# Fitting a minibinder to the helices and loops of AfsQ1

The site on AfsQ1, a bacterial transcriptional regulatory protein, posed a problem of mixed chemistry. Methionine, leucine and aromatic side chains lay close to glutamates and lysines, so a binder had to cover a greasy surface while accommodating its charged neighbours.

Target sequence: MSEKKILFVDDEVQILQMLEEAFKLYDYKVLTAESAESALEILAKESIMVMFLDLKLPGMSGIDLCRQIRKKNQIAVIHALTGYSNFFGLLECRSAGFDDFFIKPVGLKALFKAAESAFEKIERWKVFEYDLA

Starting minibinder, 94 residues: RLRDKYRQALLPLFRKAFRIAKENPNNPELAEFIIYFFDGGIEDLDEDEFEELYKEFERLRSSADGSFISSDFIRSFERLFEEFSERRRRRRRR

Folding the sequences together gives this model.
Amino acid sequence: MSEKKILFVDDEVQILQMLEEAFKLYDYKVLTAESAESALEILAKESIMVMFLDLKLPGMSGIDLCRQIRKKNQIAVIHALTGYSNFFGLLECRSAGFDDFFIKPVGLKALFKAAESAFEKIERWKVFEYDLA
Amino acid sequence: RLRDKYRQALLPLFRKAFRIAKENPNNPELAEFIIYFFDGGIEDLDEDEFEELYKEFERLRSSADGSFISSDFIRSFERLFEEFSERRRRRRRR
């Protein structure tokens, strides 16, 4: 019943266009940002609990963006979506607060599965939160 | 189900992806992303859906200017369609 919102952050506009079109056709509300700064502006105005962040962004990195988001949101599912596998990315991703990471190029089917699992997790946590309130 | 909605969306997404690739011929990261974007979805298509997608690929390929869409991009999609066709022939022979 609740609207399923996803934020994609990537500096490649055409990748954002593909992701937006694909997920909109599957009844997700999609928001996109080309930079970490734009993503933070969106998050100041929208409650978004599922996110995919590119690590390589102009200015503030996706790692730093995730750290900023985690200062205010410990519950959201935040996935890394990176173009490179590198030896120091895993530890830094875990310390920044990412839930999982995906190496580009990545298939649409894998992304849909990740999103579906993320929303299932969020729904379980919402039920628990209501019981505590 | 996600699987059913994925199948219904493939043709419109393929048309958009091909147009984006045509408009951005010198972007190998985008081309690779698009190819992988569809890699897992073609296996879920029934025969009619696969044939429709293949016909659309052929239509778009025949209308493309070779200087705007790389041969590697076209060859990669041909490989995807060939792999699916090969797997389907194997299942029929059982």

Every structure and binding effect described here was computed rather than measured. Each step applied one or more replacements to the baseline, meaning the best design up to that point.

## Helix 1 and the aromatic contacts

Step 1 was Q8K, at a position in binder helix 1 that had no lasting contact with the target. With this replacement, the binder was expected to bind about as tightly as before. The lysine found no partner either, which probably explained the result, although binder I34 picked up a contact with target M18. The starting design remained the baseline.

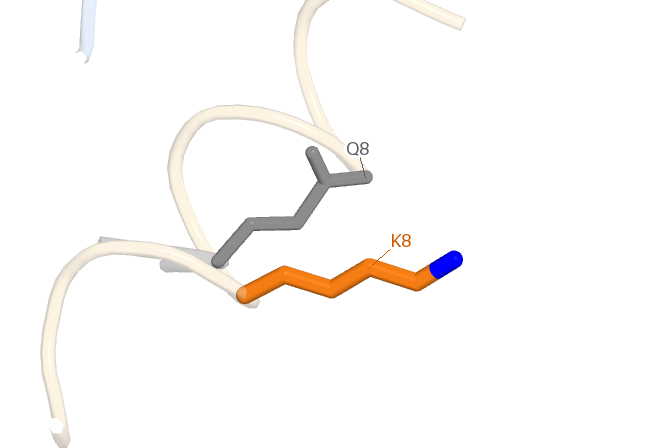
Q8K, with the old side chain gray and the new one orange; target residues, blue in close-ups, were too distant to be drawn. Each close-up shows one of several predicted models, with close polar atoms joined by dashes; the description keeps to bonds found in a majority of the models.

Step 2 combined L2A and K5E. Binder L2 had rested against target Y26 and F112, while K5 had touched Y26, made a backbone hydrogen bond to it and formed a salt bridge with target D27. The predicted outcome for engagement of the target was a loss, and the variant could not be placed reliably. Reduced nonpolar contact or repulsion from D27 could have been responsible, and neither replacement was kept.

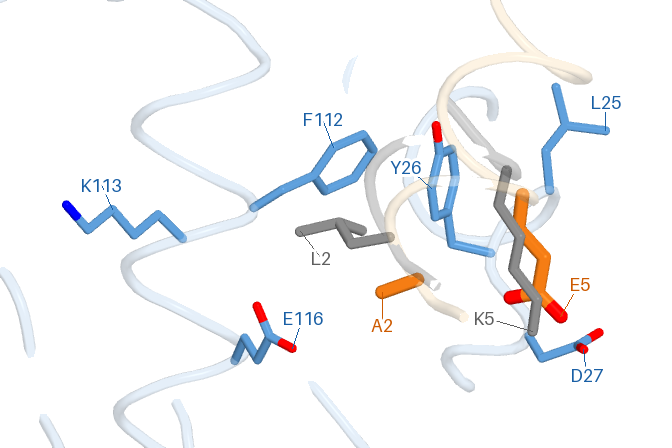
L2A and K5E beside target L25, Y26, D27, F112, K113 and E116.

Step 3 paired Y6K with F37E. Binder Y6 had contacted target Y26, L108 and F112, and F37, in helix 2, had lain against target M18, L19, A22 and L108. Each had also made a backbone hydrogen bond. Under these replacements, modelled binding was worse, with no well-defined complex, and both were discarded. Putting charges against nonpolar groups was a plausible cause, since burial strips a charge of its surrounding water.

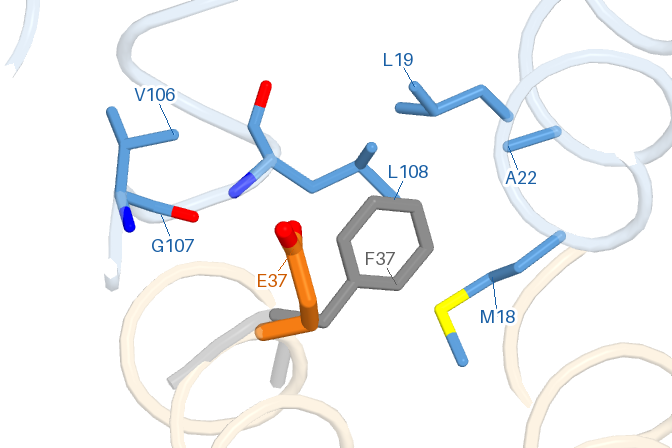
F37E among target M18, L19, A22, V106, G107 and L108.

## Around target Q14, I15 and L19

Step 4, F33W, enlarged a helix 2 ring that had touched target I15 and L19. Modelling suggested that the binder roughly retained its affinity. The tryptophan kept I15, lost L19 and reached target L81, K104, P105 and V106. The wider reach apparently brought no net benefit, and phenylalanine stayed.

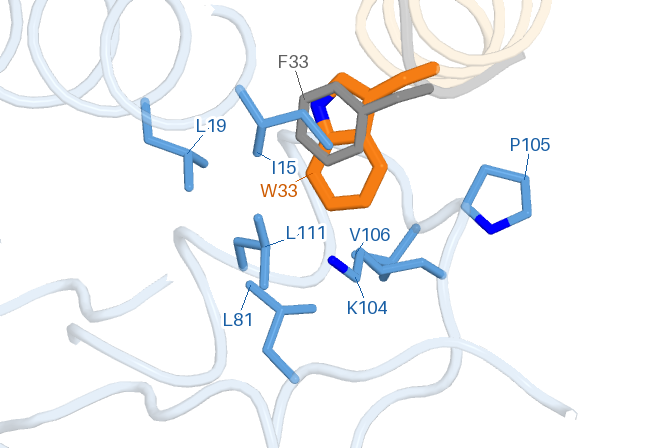
F33W with target I15, L19, L81, K104, P105, V106 and L111.

Step 5 joined F33W to L13K and I20V. Binder F33 had met target I15 and L19, L13 had covered target E21, A22 and L25, and I20 had touched target Q14 and M18. This variant was expected to bind less tightly and was dropped. No dependable arrangement emerged, but because F33W alone had been about neutral, suspicion fell on the charge at position 13 or the shorter side chain at 20.

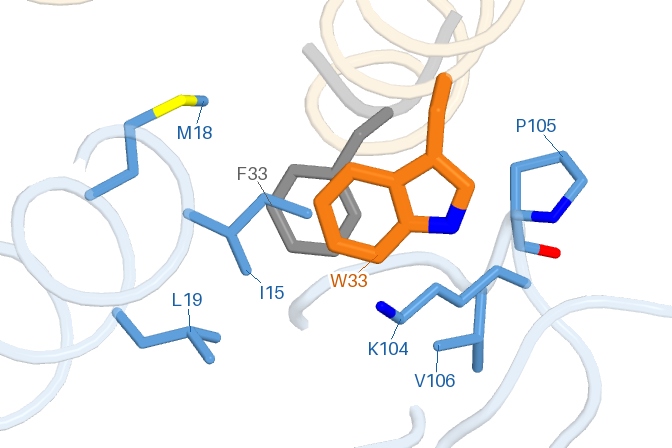
F33W near target I15, M18, L19, K104, P105 and V106.

Step 6 was L30Q, at a helix 2 leucine that had leaned on target Q14. The computed outcome was a loss of engagement, so leucine was retained. The variant's placement was uncertain. Glutamine may have been too polar to replace the leucine's packing, even beside a polar target residue.

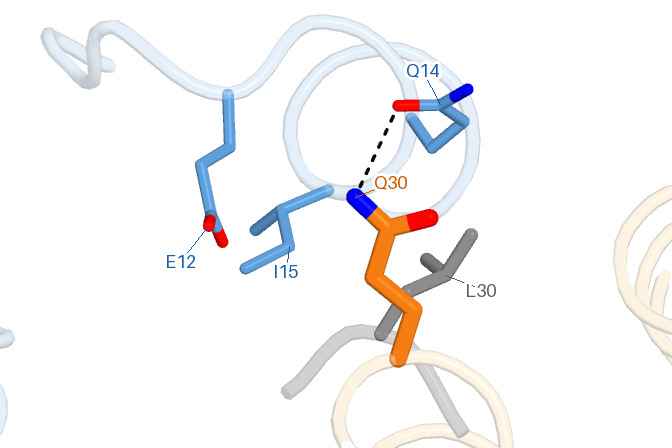
L30Q next to target E12, Q14 and I15.

## Target M18 and the stretch from K104 to K109

Step 7, G40D, added a side chain where binder helix 2 had only grazed target K109. Under this replacement, predicted binding was better. The aspartate settled against K109, while binder F38 eased away from target M18. A carboxylate near a lysine probably offered favorable electrostatics, although no salt bridge appeared. G40D entered the baseline.

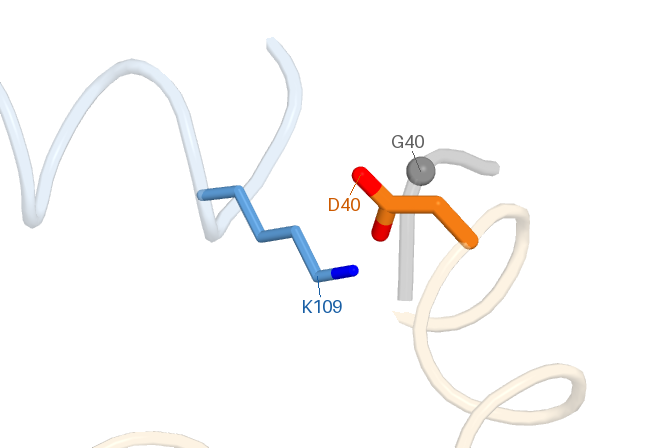
G40D beside target K109.

Step 8 brought together A17D, N24D and F37W. Binder A17 had touched target M18, loop residue N24 had hydrogen-bonded to target Q14, and F37 had contacted target M18, L19, A22 and L108. Modelling suggested a large loss of affinity, with no credible docking, and the set was rejected. A charge against M18, an altered hydrogen bond and an oversized ring were all possible causes.

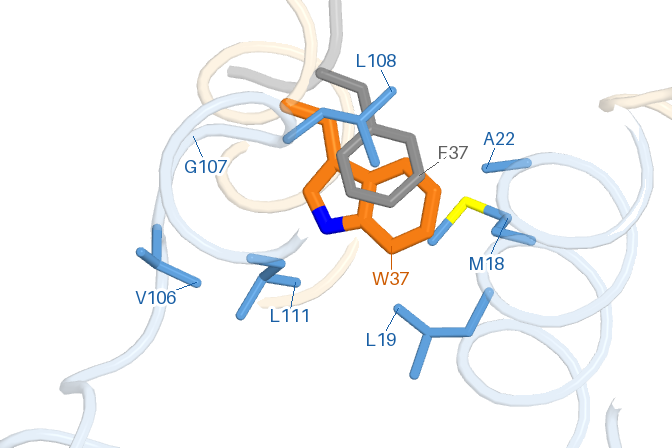
F37W among target M18, L19, A22, V106, G107, L108 and L111.

Step 9 made F37K alone, replacing the ring that lay against target M18, L19, A22 and L108. With it, the binder was expected to bind far less tightly, so F37 stayed. Although no trustworthy complex was obtained, the likely problem was a charge in a hydrophobic hollow. That reading also fitted the earlier variant containing F37E.

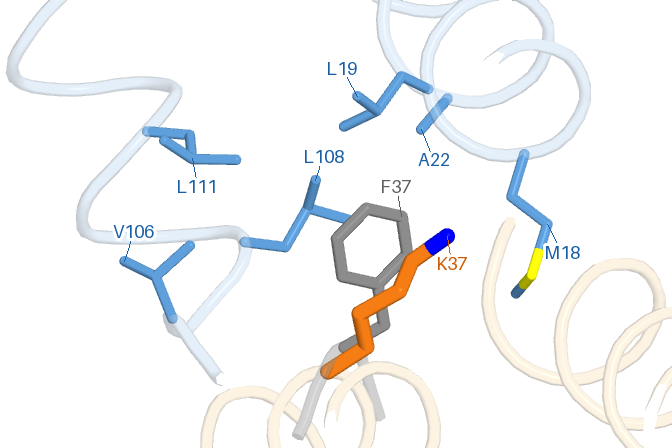
F37K facing target M18, L19, A22, V106, L108 and L111.

Step 10 combined K5Y, I20Q and E32W. Binder K5 had touched target Y26 and paired with D27, I20 had met target Q14 and M18, and E32 had rested on target P105. The predicted outcome was a large loss of engagement, and the baseline stood. Without a reliable structure, the removed salt bridge, the added polarity near M18 and the bulky tryptophan could not be told apart as causes.

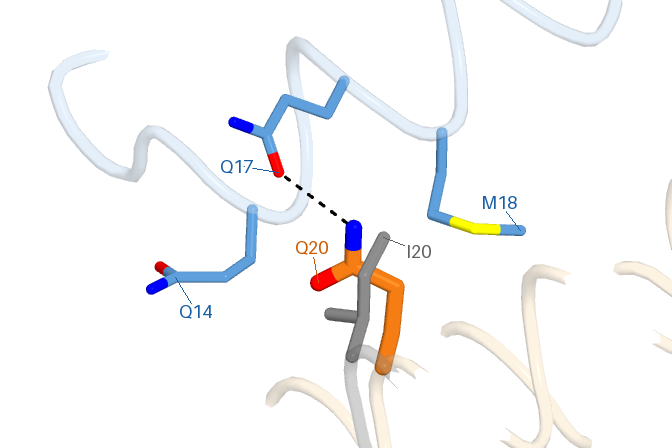
I20Q with target Q14, Q17 and M18.

Step 11 paired E29K with F38T. Binder E29 had formed a salt bridge with target K104, whereas F38 had only brushed target M18. Under this pair, computed binding was far worse, and neither was adopted. The binding geometry was unresolved. Placing lysine opposite K104 plausibly turned attraction into repulsion, though the threonine could also have contributed.

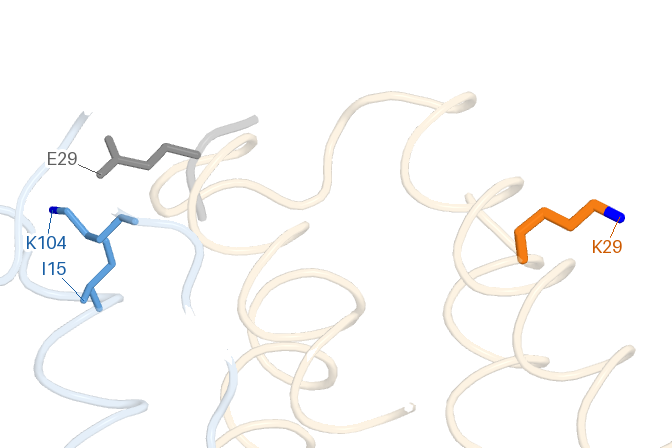
E29K near target I15 and K104, with the variant laid onto the earlier design's pose.

Step 12 made L2M and D40S. Binder L2 had contacted target Y26 and F112, and D40 had lain against target K109. Modelling suggested that the binder lost affinity, so L2 and D40 stayed. Methionine kept both aromatic contacts and added a backbone hydrogen bond to Y26, while serine hydrogen-bonded to the backbone of target L108. Losing the negative charge near K109 may have outweighed these bonds, but D40S was not tested alone.

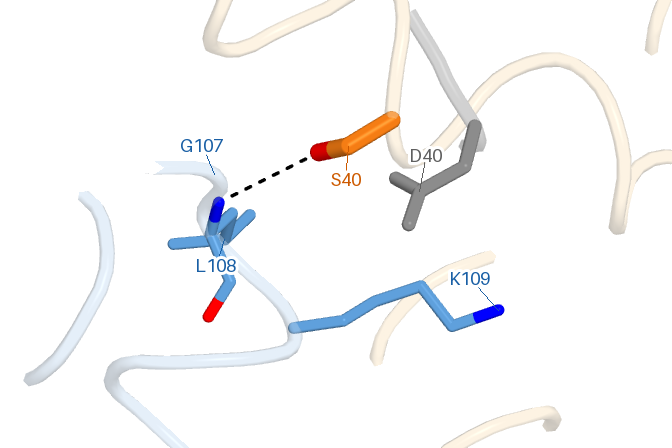
D40S beside target G107, L108 and K109.

## Helix 1 along target M18, L25 and Y26

Step 13 combined A9K, F38V and F84A. Binder A9 had touched target L25, F38 had skimmed target M18, and F84, in helix 4, had no persistent target contact. With these replacements, the binder was expected to bind more tightly, and all three joined the baseline.

The new K9 lay against target Y26, while V38 and A84 made no stable contact. Binder D40 gained a hydrogen bond to the backbone of target L108, but binder K5 and F37 lost their packing against target Y26 and L19, respectively. Lysine's long aliphatic stem may have suited the tyrosine ring, although no single replacement could be credited.

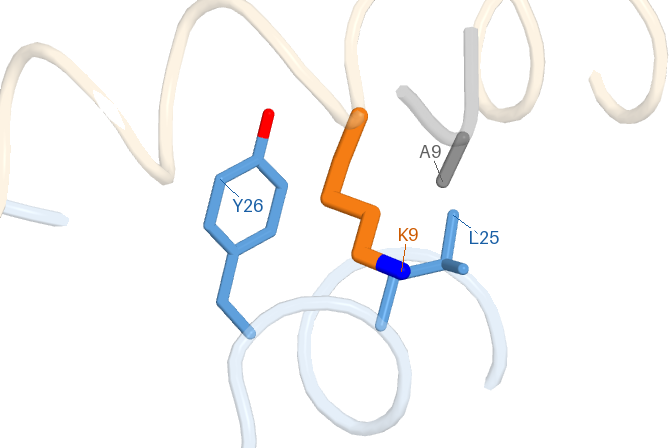
A9K alongside target L25 and Y26.

Step 14 was A17P, at the helix 1 alanine touching target M18. The modelled outcome for engagement was a large loss, and alanine stayed. Proline still touched M18, so the contacts did not explain the result. It probably strained the helix, because proline lacks the amide hydrogen needed for helical hydrogen bonding.

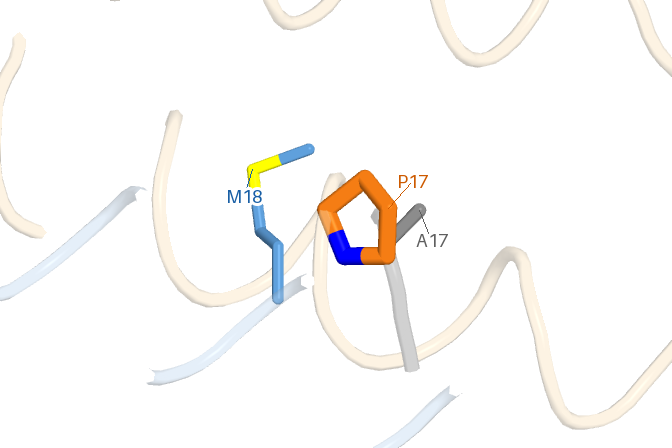
A17P next to target M18.

Step 15 paired Y6L with P28K. Binder Y6 had contacted target Y26, K109 and F112, with a backbone hydrogen bond to Y26, while P28 in helix 2 had no regular target partner. Under this pair, predicted binding was better, and both were carried forward.

Leucine preserved the tyrosine's contacts, and K28 stayed clear of the target. Binder L2 additionally reached target K113 and E116, and K9 hydrogen-bonded to the backbone of target L25. The smaller leucine may have let helix 1 seat more closely, or removing the proline may have helped helix 2.

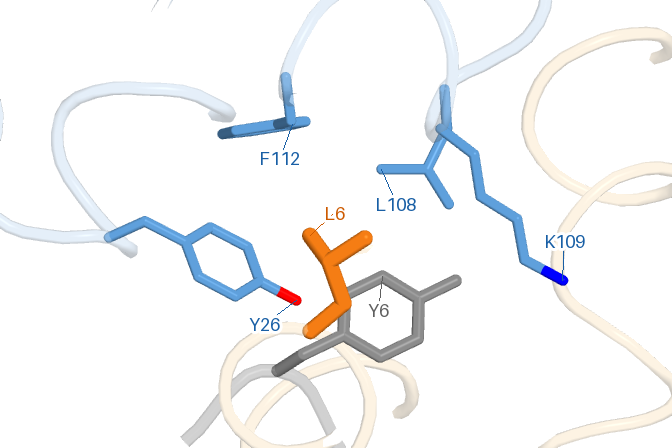
Y6L among target Y26, L108, K109 and F112.

## Helix 2 and the target's P105 loop

Step 16, Y36V, replaced a binder tyrosine that had rested on target P105. Modelling suggested that the binder lost affinity, and Y36 was kept. Valine touched target P105 and V106, and binder L13 and F33 gained contacts with target L25 and P105, respectively. However, binder L2 lost target E116, F14 lost target L108, and R19 lost its salt bridge to target E21. The short, branched side chain may have shifted how the whole binder sat.

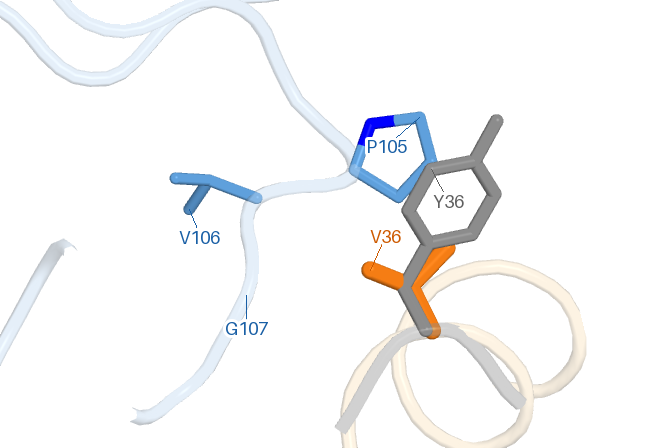
Y36V beside target P105, V106 and G107.

Step 17 combined E29K with Y36V. Binder E29 had touched target I15 and paired with K104, despite lying near the like charge of target E12, and Y36 had contacted target P105. With both replacements, the binder was expected to bind far less tightly, so the baseline held.

K29 only grazed E12 and I15, and the salt bridge was gone, while V36 still touched P105. Binder F37 gained target A22, but F14 lost target L108 and F33 lost target K104 and V106. The drop exceeded that for Y36V alone, suggesting that pairing with K104 mattered more than relieving repulsion from E12.

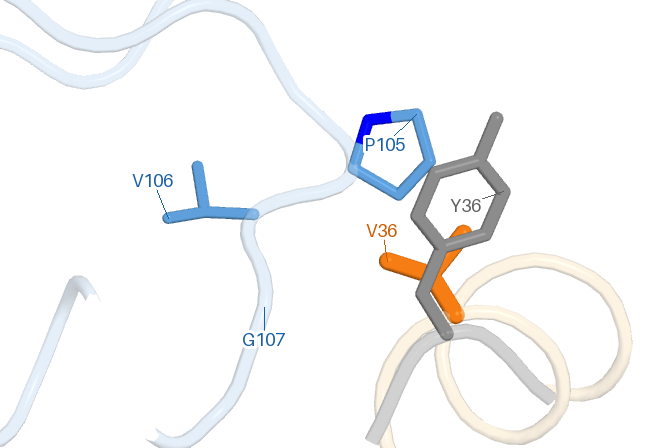
Y36V with target P105, V106 and G107.

## What the AfsQ1 surface wanted

The best design came from step 15 and carried Y6L, A9K, P28K, F38V, G40D and F84A. It was predicted to bind far better than the starting design, with a confidently modelled interface.

Final sequence: RLRDKLRQKLLPLFRKAFRIAKENPNNKELAEFIIYFVDDGIEDLDEDEFEELYKEFERLRSSADGSFISSDFIRSFERLFEEASERRRRRRRR

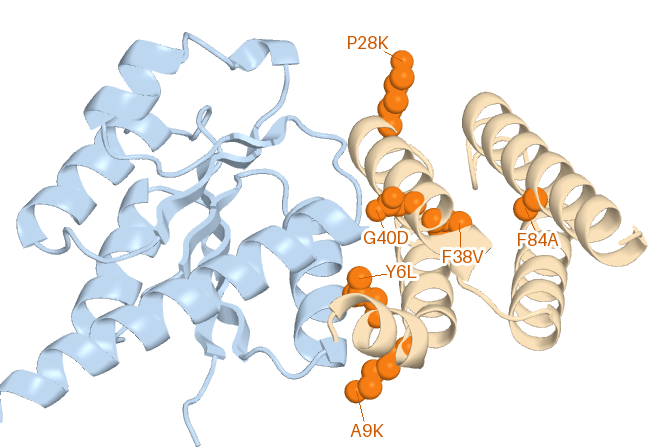
The final complex, with the target pale blue, the binder pale orange and side chains that differ from the start as orange spheres.

The predictions favored a nonpolar centre, with binder F37 against target M18, L108 and L111, and an aromatic ring at binder position 33 over target I15. Leucine at binder position 30 and tyrosine at 36 were preferred to the alternatives tried. Along helix 1, the favored design covered the target with L2, L6, L13, A17, I20 and the lysine at position 9, although most of that evidence came from combined replacements.

Around this centre, the predictions favored acidic binder residues facing target lysines: E29 by K104, and D40 by K109, which also paired with the untested binder D44. They argued against a charge at binder position 37, lysine at 29, glutamine at 30, valine at 36 and proline at 17. Extra contacts alone did not ensure better predicted binding, especially when existing packing or charge pairing was given up for them.